# Charge and Grease on One Face: A Nanobody Against a Thioesterase Family Protein

Some protein surfaces ask for one kind of chemistry; this one asks for several at once. The target, a thioesterase family protein, offers a helical face where arginines sit among tryptophan, alanine and asparagine, and beside it strands that expose greasy side chains. A binder has to answer positive charge with negative charge, cover the hydrophobic patches, and satisfy the polar groups between them. The binder here was a nanobody, whose three variable loops (CDR1, CDR2 and CDR3) did most of that work. The structures and the binding effects described below are plausible, but all were computed and none was measured.

Residues are numbered sequentially along each chain.

Target sequence: MTPLNLGKLLGLTAVIDTRVSEDLVDANGHMSLPHYLTAGVRALWARANPLGLSDARQQDMSLFVSEQHGRYLSEMLLDDRYTAHPAFLNRSRRALHAATYIVDRTHERLACRIESVSIFVSTQTRRSIDFPPALARELDAVIREDRGLIDDPTLCEGLWRAAPA

Starting nanobody: QVQLVESGGGLVQAGGSLRLSCAASGITSSIDEMGWYRQAPGKERELVAGIILFIDRTYYADSVKGRFTISRDNAKNTVYLQMNSLKPEDTAVYYCAAINYPAIAEDYWGQGTQVTVSS

The two are predicted to dock like this:
């Protein structure tokens, strides 16, 4: 199994670039698992909102993160610098498959990957709905760009295969 | 609880400028994004500009690109919208929004400030 190319992965736009603060570490001095999940969700929204999701929310439509899968590869300590790089990997009519790569920049290694499936929903009915055509076009362009930078064989196939068509 | 107060609206002639301010208070959790939205009579509220606070990244609706600039002052917990080259089509109530990024985004809204652009 060929490992991910960190150099290519760093070509993805970083939407988080900060240091591990005291409020992020646990009793063992390591960044705790919930904060990795938070970084994954923040990265997802930071990439999605400018693509048209901000306008979609004004029309009672939004993404709902329905599943997440974390792969934790190395620990990060207080004051380590890290970056978070979202990649949009695939979509169906109503679902988005994404991964956020959290990179320890102090030690130059992949620390964590947060894989997610998000469902496009009506916030009034709480039921899944199709992406509007304009948003779908933006997502397709981004997916093509992001998939050009990464090929991640460790993605959970079952996670995406279970997502709505 | 987050409270947002907009100011700086008013009446201005076409081609003129206005600067809106949004002061945020009551911040007890992280706010990930702030933005300006507008609603003209009989229309849906639409995005004008957003700023993603933890990376200082801005984005704009196509209709305002090149004319409007969103910015912030972290020391005052304030976000600004500099509106230049105003057109009658910019007439609307302008709302400041703060957005928290949980599993589904939560939006907090100000009361709005009227901007009227006369020809």

In the starting model, two binder acids faced two target arginines: D32 in CDR1 formed a salt bridge with R42, and D107 in CDR3 formed one with R57. The binder's F54 and I55, in CDR2, lay against the target's I16, R42 and V15. Its CDR3 placed Y101 over R42, W45 and A46, and I104 against F64, while A103 paired backbone to backbone with V65. This design was the first incumbent, and each candidate was compared with the incumbent of its moment.

## The hydrophobic contacts and the acid of CDR3

The first candidate joined a CDR2 swap to a CDR3 swap. Versus the incumbent, I55F + I104L was predicted to bind much worse. I55 had rested on the target's V15 and I104 on its F64; with both changed, the model gave no dependable placement. Both new side chains were still hydrophobic, so a poorer fit of shape is the likelier reason. The incumbent stayed.

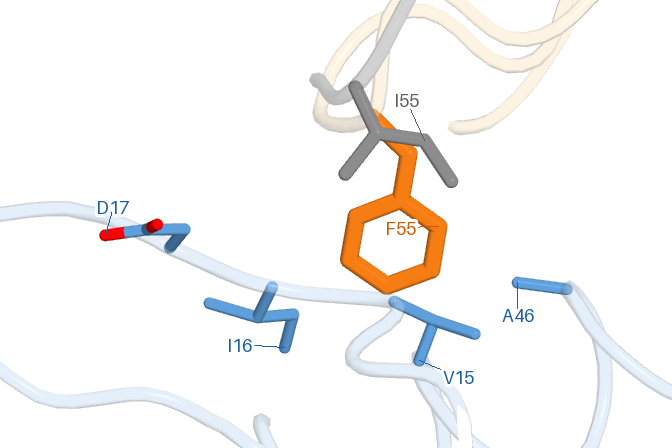
I55F, with the old side chain in gray, the new one in orange and target residues V15, I16, D17 and A46 in blue, laid onto the incumbent's pose. The close-ups each come from a single predicted structure, whose polar contacts are dashed; some don't hold up in repeat predictions, and the text doesn't count them.

Owing to A103S + D107S, both in CDR3, the complex was predicted to weaken greatly, and the incumbent was kept. A103 had shared a backbone pairing with the target's V65, and D107 a salt bridge with its R57. No trustworthy pose emerged. Serine carries no charge to offer R57, which may have contributed, though the pair cannot be separated.

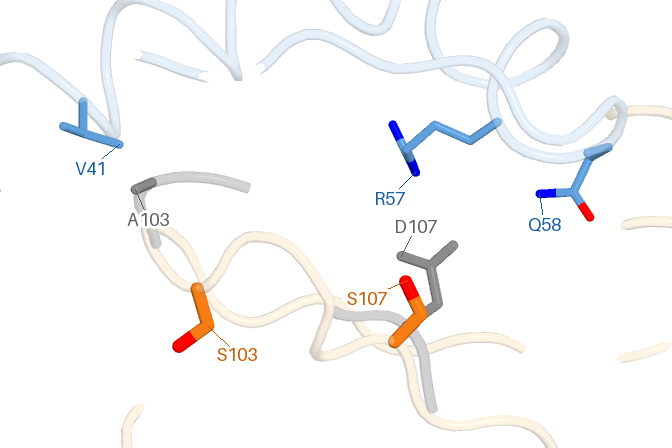
A103S + D107S beside target residues V41, R57 and Q58, laid onto the incumbent's pose.

Of the two, the incumbent and the Y101F + D107K variant, the better predicted binder was the incumbent, by a wide margin. Y101 had covered the target's R42, W45 and A46. Phenylalanine keeps the ring but loses the hydroxyl, whereas lysine at 107 would set positive charge before R57, a probable source of repulsion. The model could not settle the complex, and the design did not change.

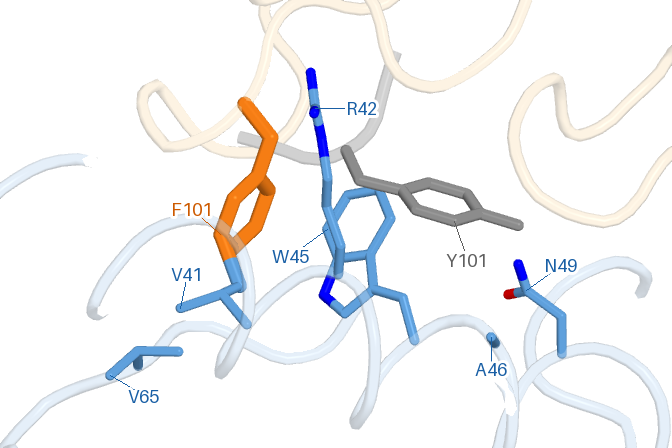
Y101F beside target residues V41, R42, W45, A46, N49 and V65.

## The CDR2 tip and the CDR1 acid

The next candidate altered two neighbors in CDR2. The predicted effect of F54Y + I55W on affinity was strongly detrimental. F54 had lain on the target's I16 and R42, and I55 on its V15. The swaps added a hydroxyl at one position and a much larger ring system at the other, and the complex lost its reliable placement. Excess bulk at 55 is a reasonable suspicion, as it was with phenylalanine there. The incumbent remained.

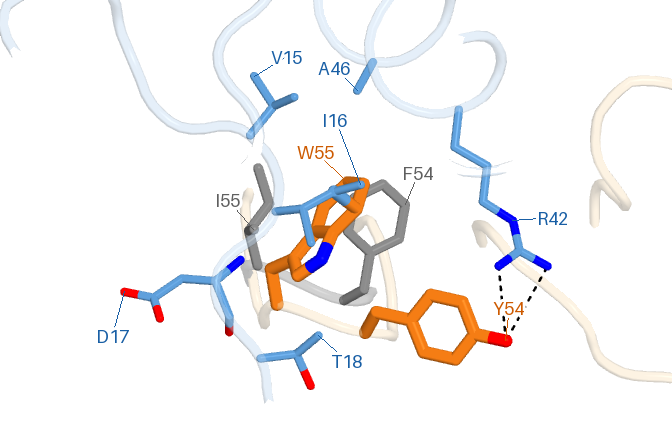
F54Y + I55W beside target residues V15, I16, D17, T18, R42 and A46.

The predicted binding call for D32N + Y101F against the target was a large loss, so neither swap was carried forward. Both residues had met the target's R42, D32 through a salt bridge and Y101 through packing. Asparagine is close to aspartate in size but has no charge, so a weaker hold on R42 may explain part of the result. With no clear pose, the share due to each swap stayed unknown.

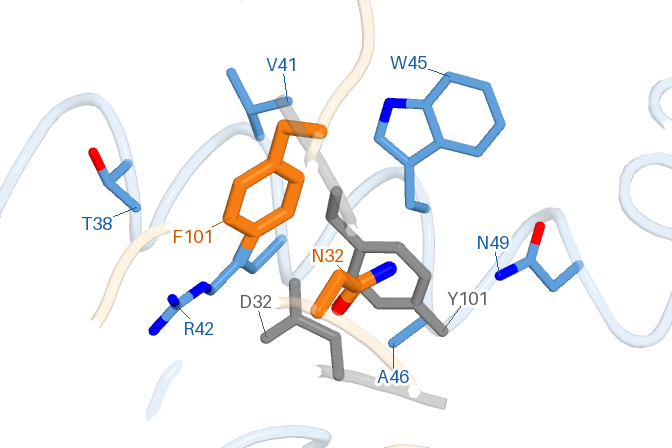
D32N + Y101F beside target residues T38, V41, R42, W45, A46 and N49.

## The middle of CDR3 and the paired acids

Versus the incumbent, N100R + A103L was predicted to bind better, and it became the new incumbent. Position 100 had no steady target contact before or after. At 103 the backbone pairing with V65 persisted, while leucine added packing on the target's F64 and V65; the binder's Y37, in the framework, also came to rest on S54. Greater hydrophobic cover from leucine is the likely benefit, but the swaps arrived together, and arginine's part cannot be judged.

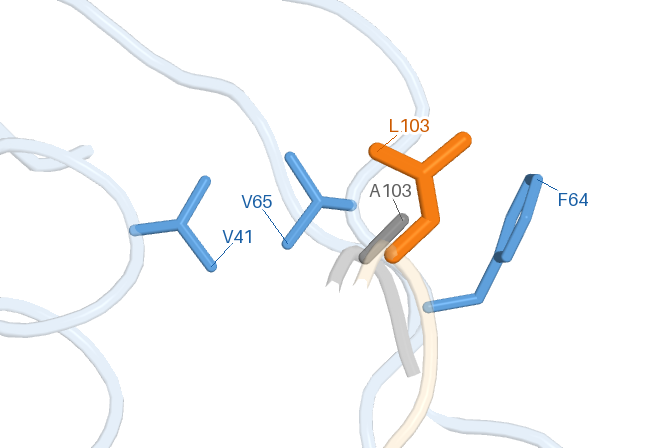
A103L beside target residues V41, F64 and V65.

Owing to D32E + D107G, the complex was predicted to weaken greatly, and the incumbent stood. Glutamate kept the negative charge facing R42 but on a longer side chain; glycine removed the side chain that had bridged to R57. The model no longer placed the binder with any certainty. Loss of the charge at 107 is the simpler inference, though the longer acid at 32 may also have mattered.

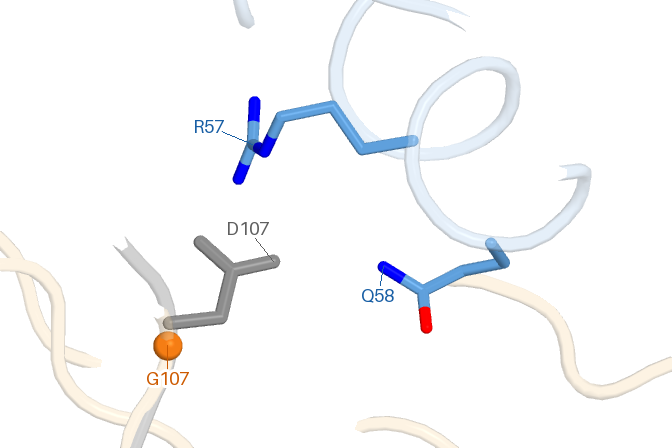
D107G beside target residues R57 and Q58, laid onto the incumbent's pose.

## Where CDR2 meets V15, and the end of CDR3

Of the two, the incumbent and the I55A + A105N variant, the better predicted binder was the variant, which was carried forward. Alanine at 55 kept only a marginal touch on the target's V15. At 105, asparagine retained the packing on W45 and R57 and gained a hydrogen bond to N49. That polar match may have helped, but this candidate alone could not show which swap mattered.

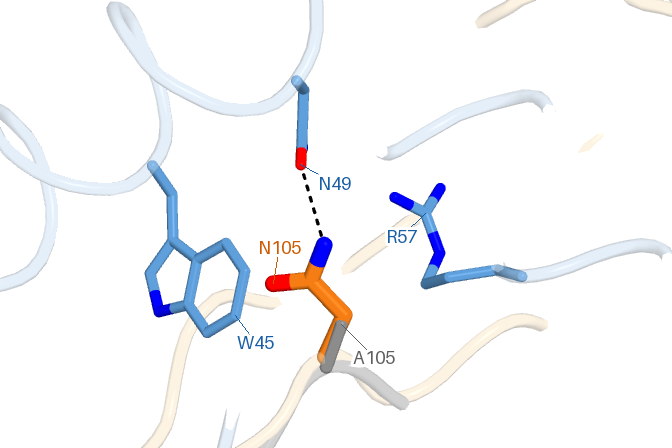
A105N beside target residues W45, N49 and R57.

The following candidate restored isoleucine at 55 and left asparagine at 105. The predicted effect of A55I on affinity was strongly detrimental, so alanine was kept. Isoleucine packed on V15 and I16, more contact than alanine had made, and still ranked far lower. The contacts do not explain this. As a lone swap, however, it showed that the model favored alanine over isoleucine at 55 in this background.

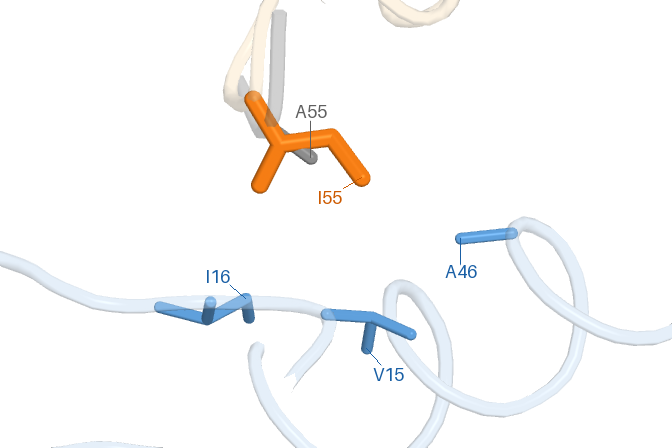
A55I beside target residues V15, I16 and A46.

The predicted binding call for Y59V + I104F against the target was a large loss, and the incumbent held. In CDR2, Y59 had packed on the target's N49 and P50 and hydrogen-bonded to S54; valine has neither the ring nor the hydroxyl to do the same. In CDR3, I104 had lain on S62 and F64, where phenylalanine is bulkier. No firm pose resulted, and either change could have been responsible.

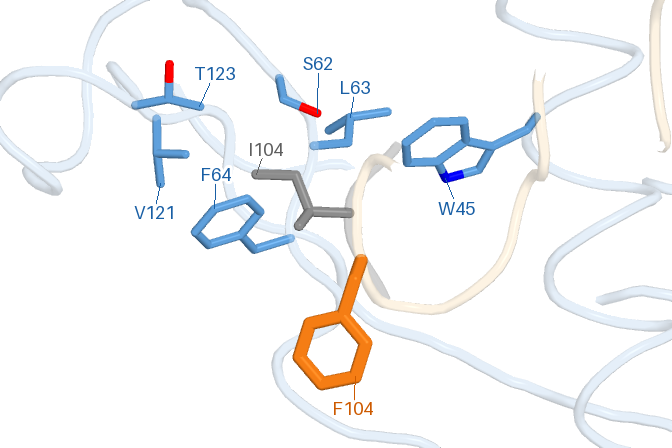
I104F beside target residues W45, S62, L63, F64, V121 and T123.

## The aromatic of CDR2 and the leucine of CDR3

Versus the incumbent, F54S + L103Y was predicted to bind much worse, and it was set aside. F54 had packed on the target's I16, R42 and A46. Serine kept some contact with I16 and hydrogen-bonded to the backbone of V15, while Y103 lost the steady contacts that L103 had made with F64 and V65. Reduced hydrophobic cover probably outweighed the new hydrogen bond, with both positions implicated.

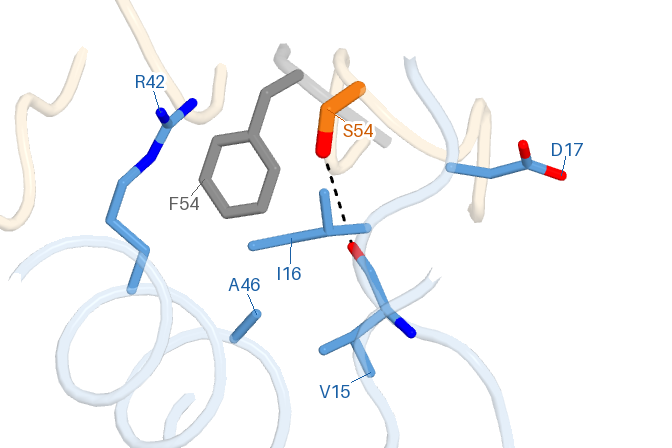
F54S beside target residues V15, I16, D17, R42 and A46.

Owing to I99P + L103V, both in CDR3, the complex was predicted to weaken greatly, leaving the incumbent in place. I99 had only grazed the target's R57, whereas L103 packed on F64 and V65 and paired with the V65 backbone. The modelled interface became unreliable. Proline's rigidity may have disturbed the loop, and valine is smaller than leucine; the two effects cannot be divided.

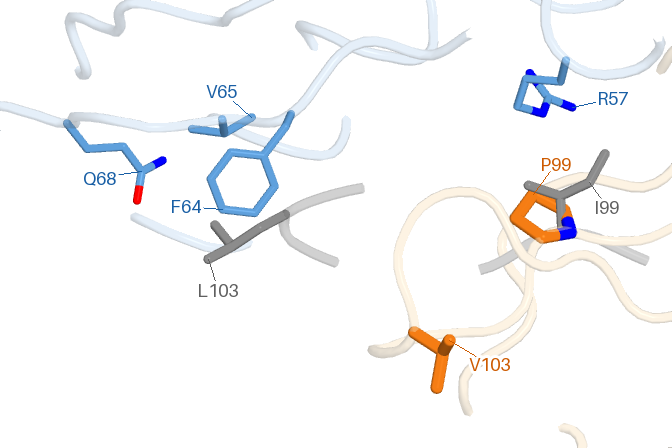
I99P + L103V beside target residues R57, F64, V65 and Q68, laid onto the incumbent's pose.

## The tyrosine, the acid and their arginines

Of the two, the incumbent and the Y101K + D107F variant, the better predicted binder was the incumbent, by a large margin. Y101 had covered the target's R42 and W45; K101 found no steady partner. F107 packed on R57 and Q58 but could not replace the salt bridge. The binder shifted, and its E33, in CDR1, now bridged to R57. Placing lysine in a region already rich in arginine was probably unfavorable. The design was unchanged.

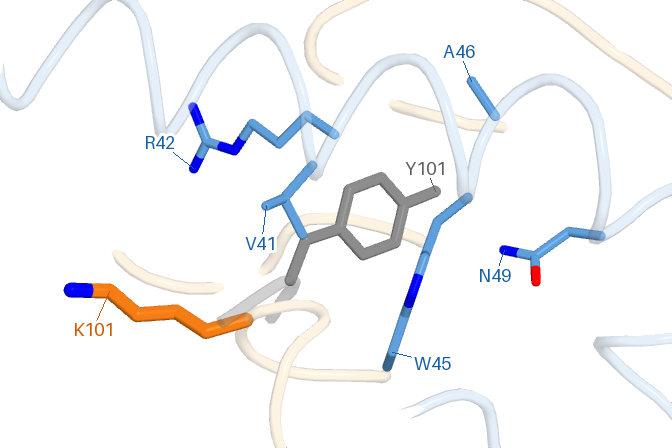
Y101K beside target residues V41, R42, W45, A46 and N49.

The predicted effect of F54W + I99L on affinity was strongly detrimental, and the incumbent was retained. F54 had its packing on I16, R42 and A46, while I99 made only slight contact with R57. Tryptophan is aromatic too, but larger, so crowding is a possible cause. The model offered no secure placement to test that idea.

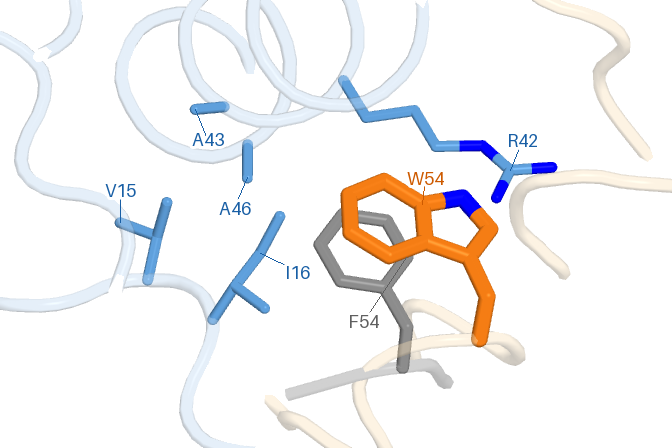
F54W beside target residues V15, I16, R42, A43 and A46.

The predicted binding call for N105S + D107N against the target was a large loss, and both original residues stayed. N105 had packed on W45 and R57 and hydrogen-bonded to N49; D107 had bridged to R57. Asparagine at 107 is nearly the size of aspartate but neutral, so the missing charge is a natural suspect. The shorter serine at 105 may have contributed, and the pose was too uncertain to say.

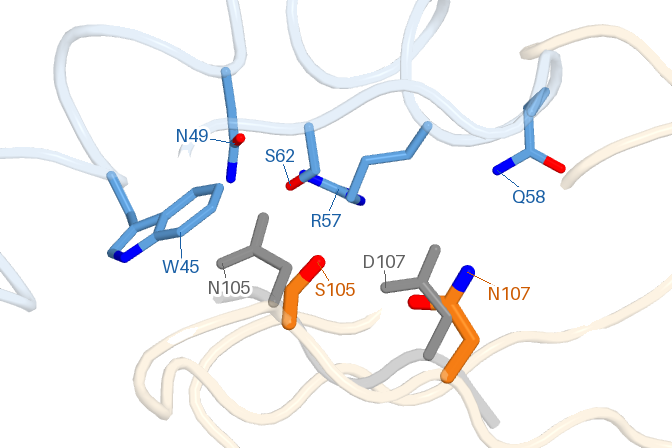
N105S + D107N beside target residues W45, N49, R57, Q58 and S62.

## The turn beside W45

Versus the incumbent, P102G was predicted to bind better, and it became the incumbent. This CDR3 swap was made alone, so the predicted gain belongs to it. The backbone hydrogen bond from position 102 to the target's W45 was present before and after, so the contacts do not account for the change. Glycine is more flexible than proline, which may have let the loop settle more easily.

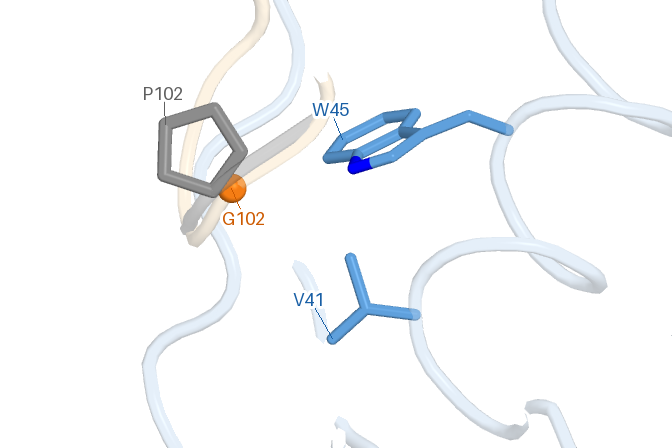
P102G beside target residues V41 and W45.

Owing to F54R + L103G, the complex was predicted to weaken, and the incumbent was not replaced. R54 lay on the target's R42 with like charges close together, although it gained a backbone pairing with D17. G103 kept the backbone pairing with V65 but lost leucine's packing on F64 and V65. Repulsion between the arginines is one plausible cost, and the lost hydrophobic cover another.

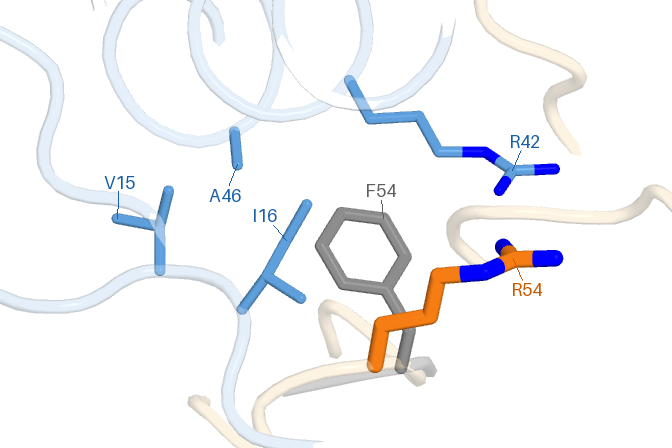
F54R beside target residues V15, I16, R42 and A46.

## The finished interface

The overall best was the P102G design, which also carried N100R, A103L, I55A and A105N. It was predicted to bind far better than the starting nanobody.

Final nanobody: QVQLVESGGGLVQAGGSLRLSCAASGITSSIDEMGWYRQAPGKERELVAGIILFADRTYYADSVKGRFTISRDNAKNTVYLQMNSLKPEDTAVYYCAAIRYGLINEDYWGQGTQVTVSS

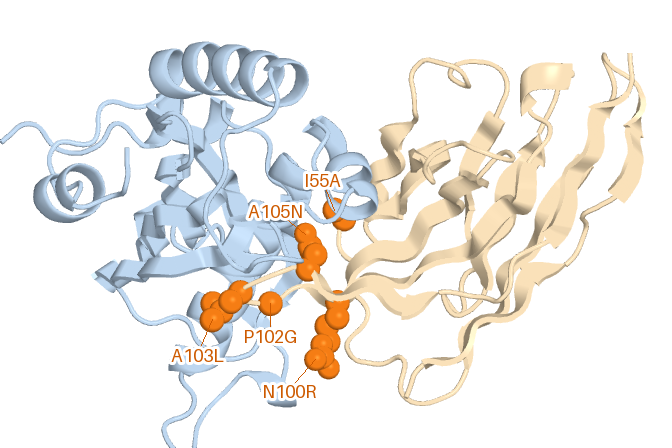
The whole final complex, with the target in pale blue, the binder in pale orange and the side chains that differ from the start as orange spheres.

## What this target wants from a binder

The predictions favor negative charge opposite the target's two arginines. Aspartate at 107, facing R57, is the more broadly tested: serine, lysine, glycine, phenylalanine and asparagine all ranked far worse, though always beside another swap. At 32, facing R42, asparagine and glutamate also lost in pairs, so aspartate is the safer choice there.

Hydrophobic cover has to fit. Leucine at 103 suits F64 and V65, and no replacement tried for it did better. Phenylalanine at 54 is favored over tyrosine, tryptophan, serine and arginine, and isoleucine at 104 over leucine and phenylalanine, but these tests were all paired. Position 55 is clearer: alanine beat isoleucine in a single swap, so more contact is not always better.

Tyrosine is favored at 101, over R42 and W45, and at 59, near N49, P50 and S54, again on paired evidence. Asparagine at 105 offers a polar partner for N49, though its own contribution was never isolated. Glycine at 102 has the support of a lone swap. Arginine at 100 touches nothing steadily, and its value is unknown.

What the predictions advise against is added positive charge near R42 or R57, neutral replacements for D107, and extra bulk at 55.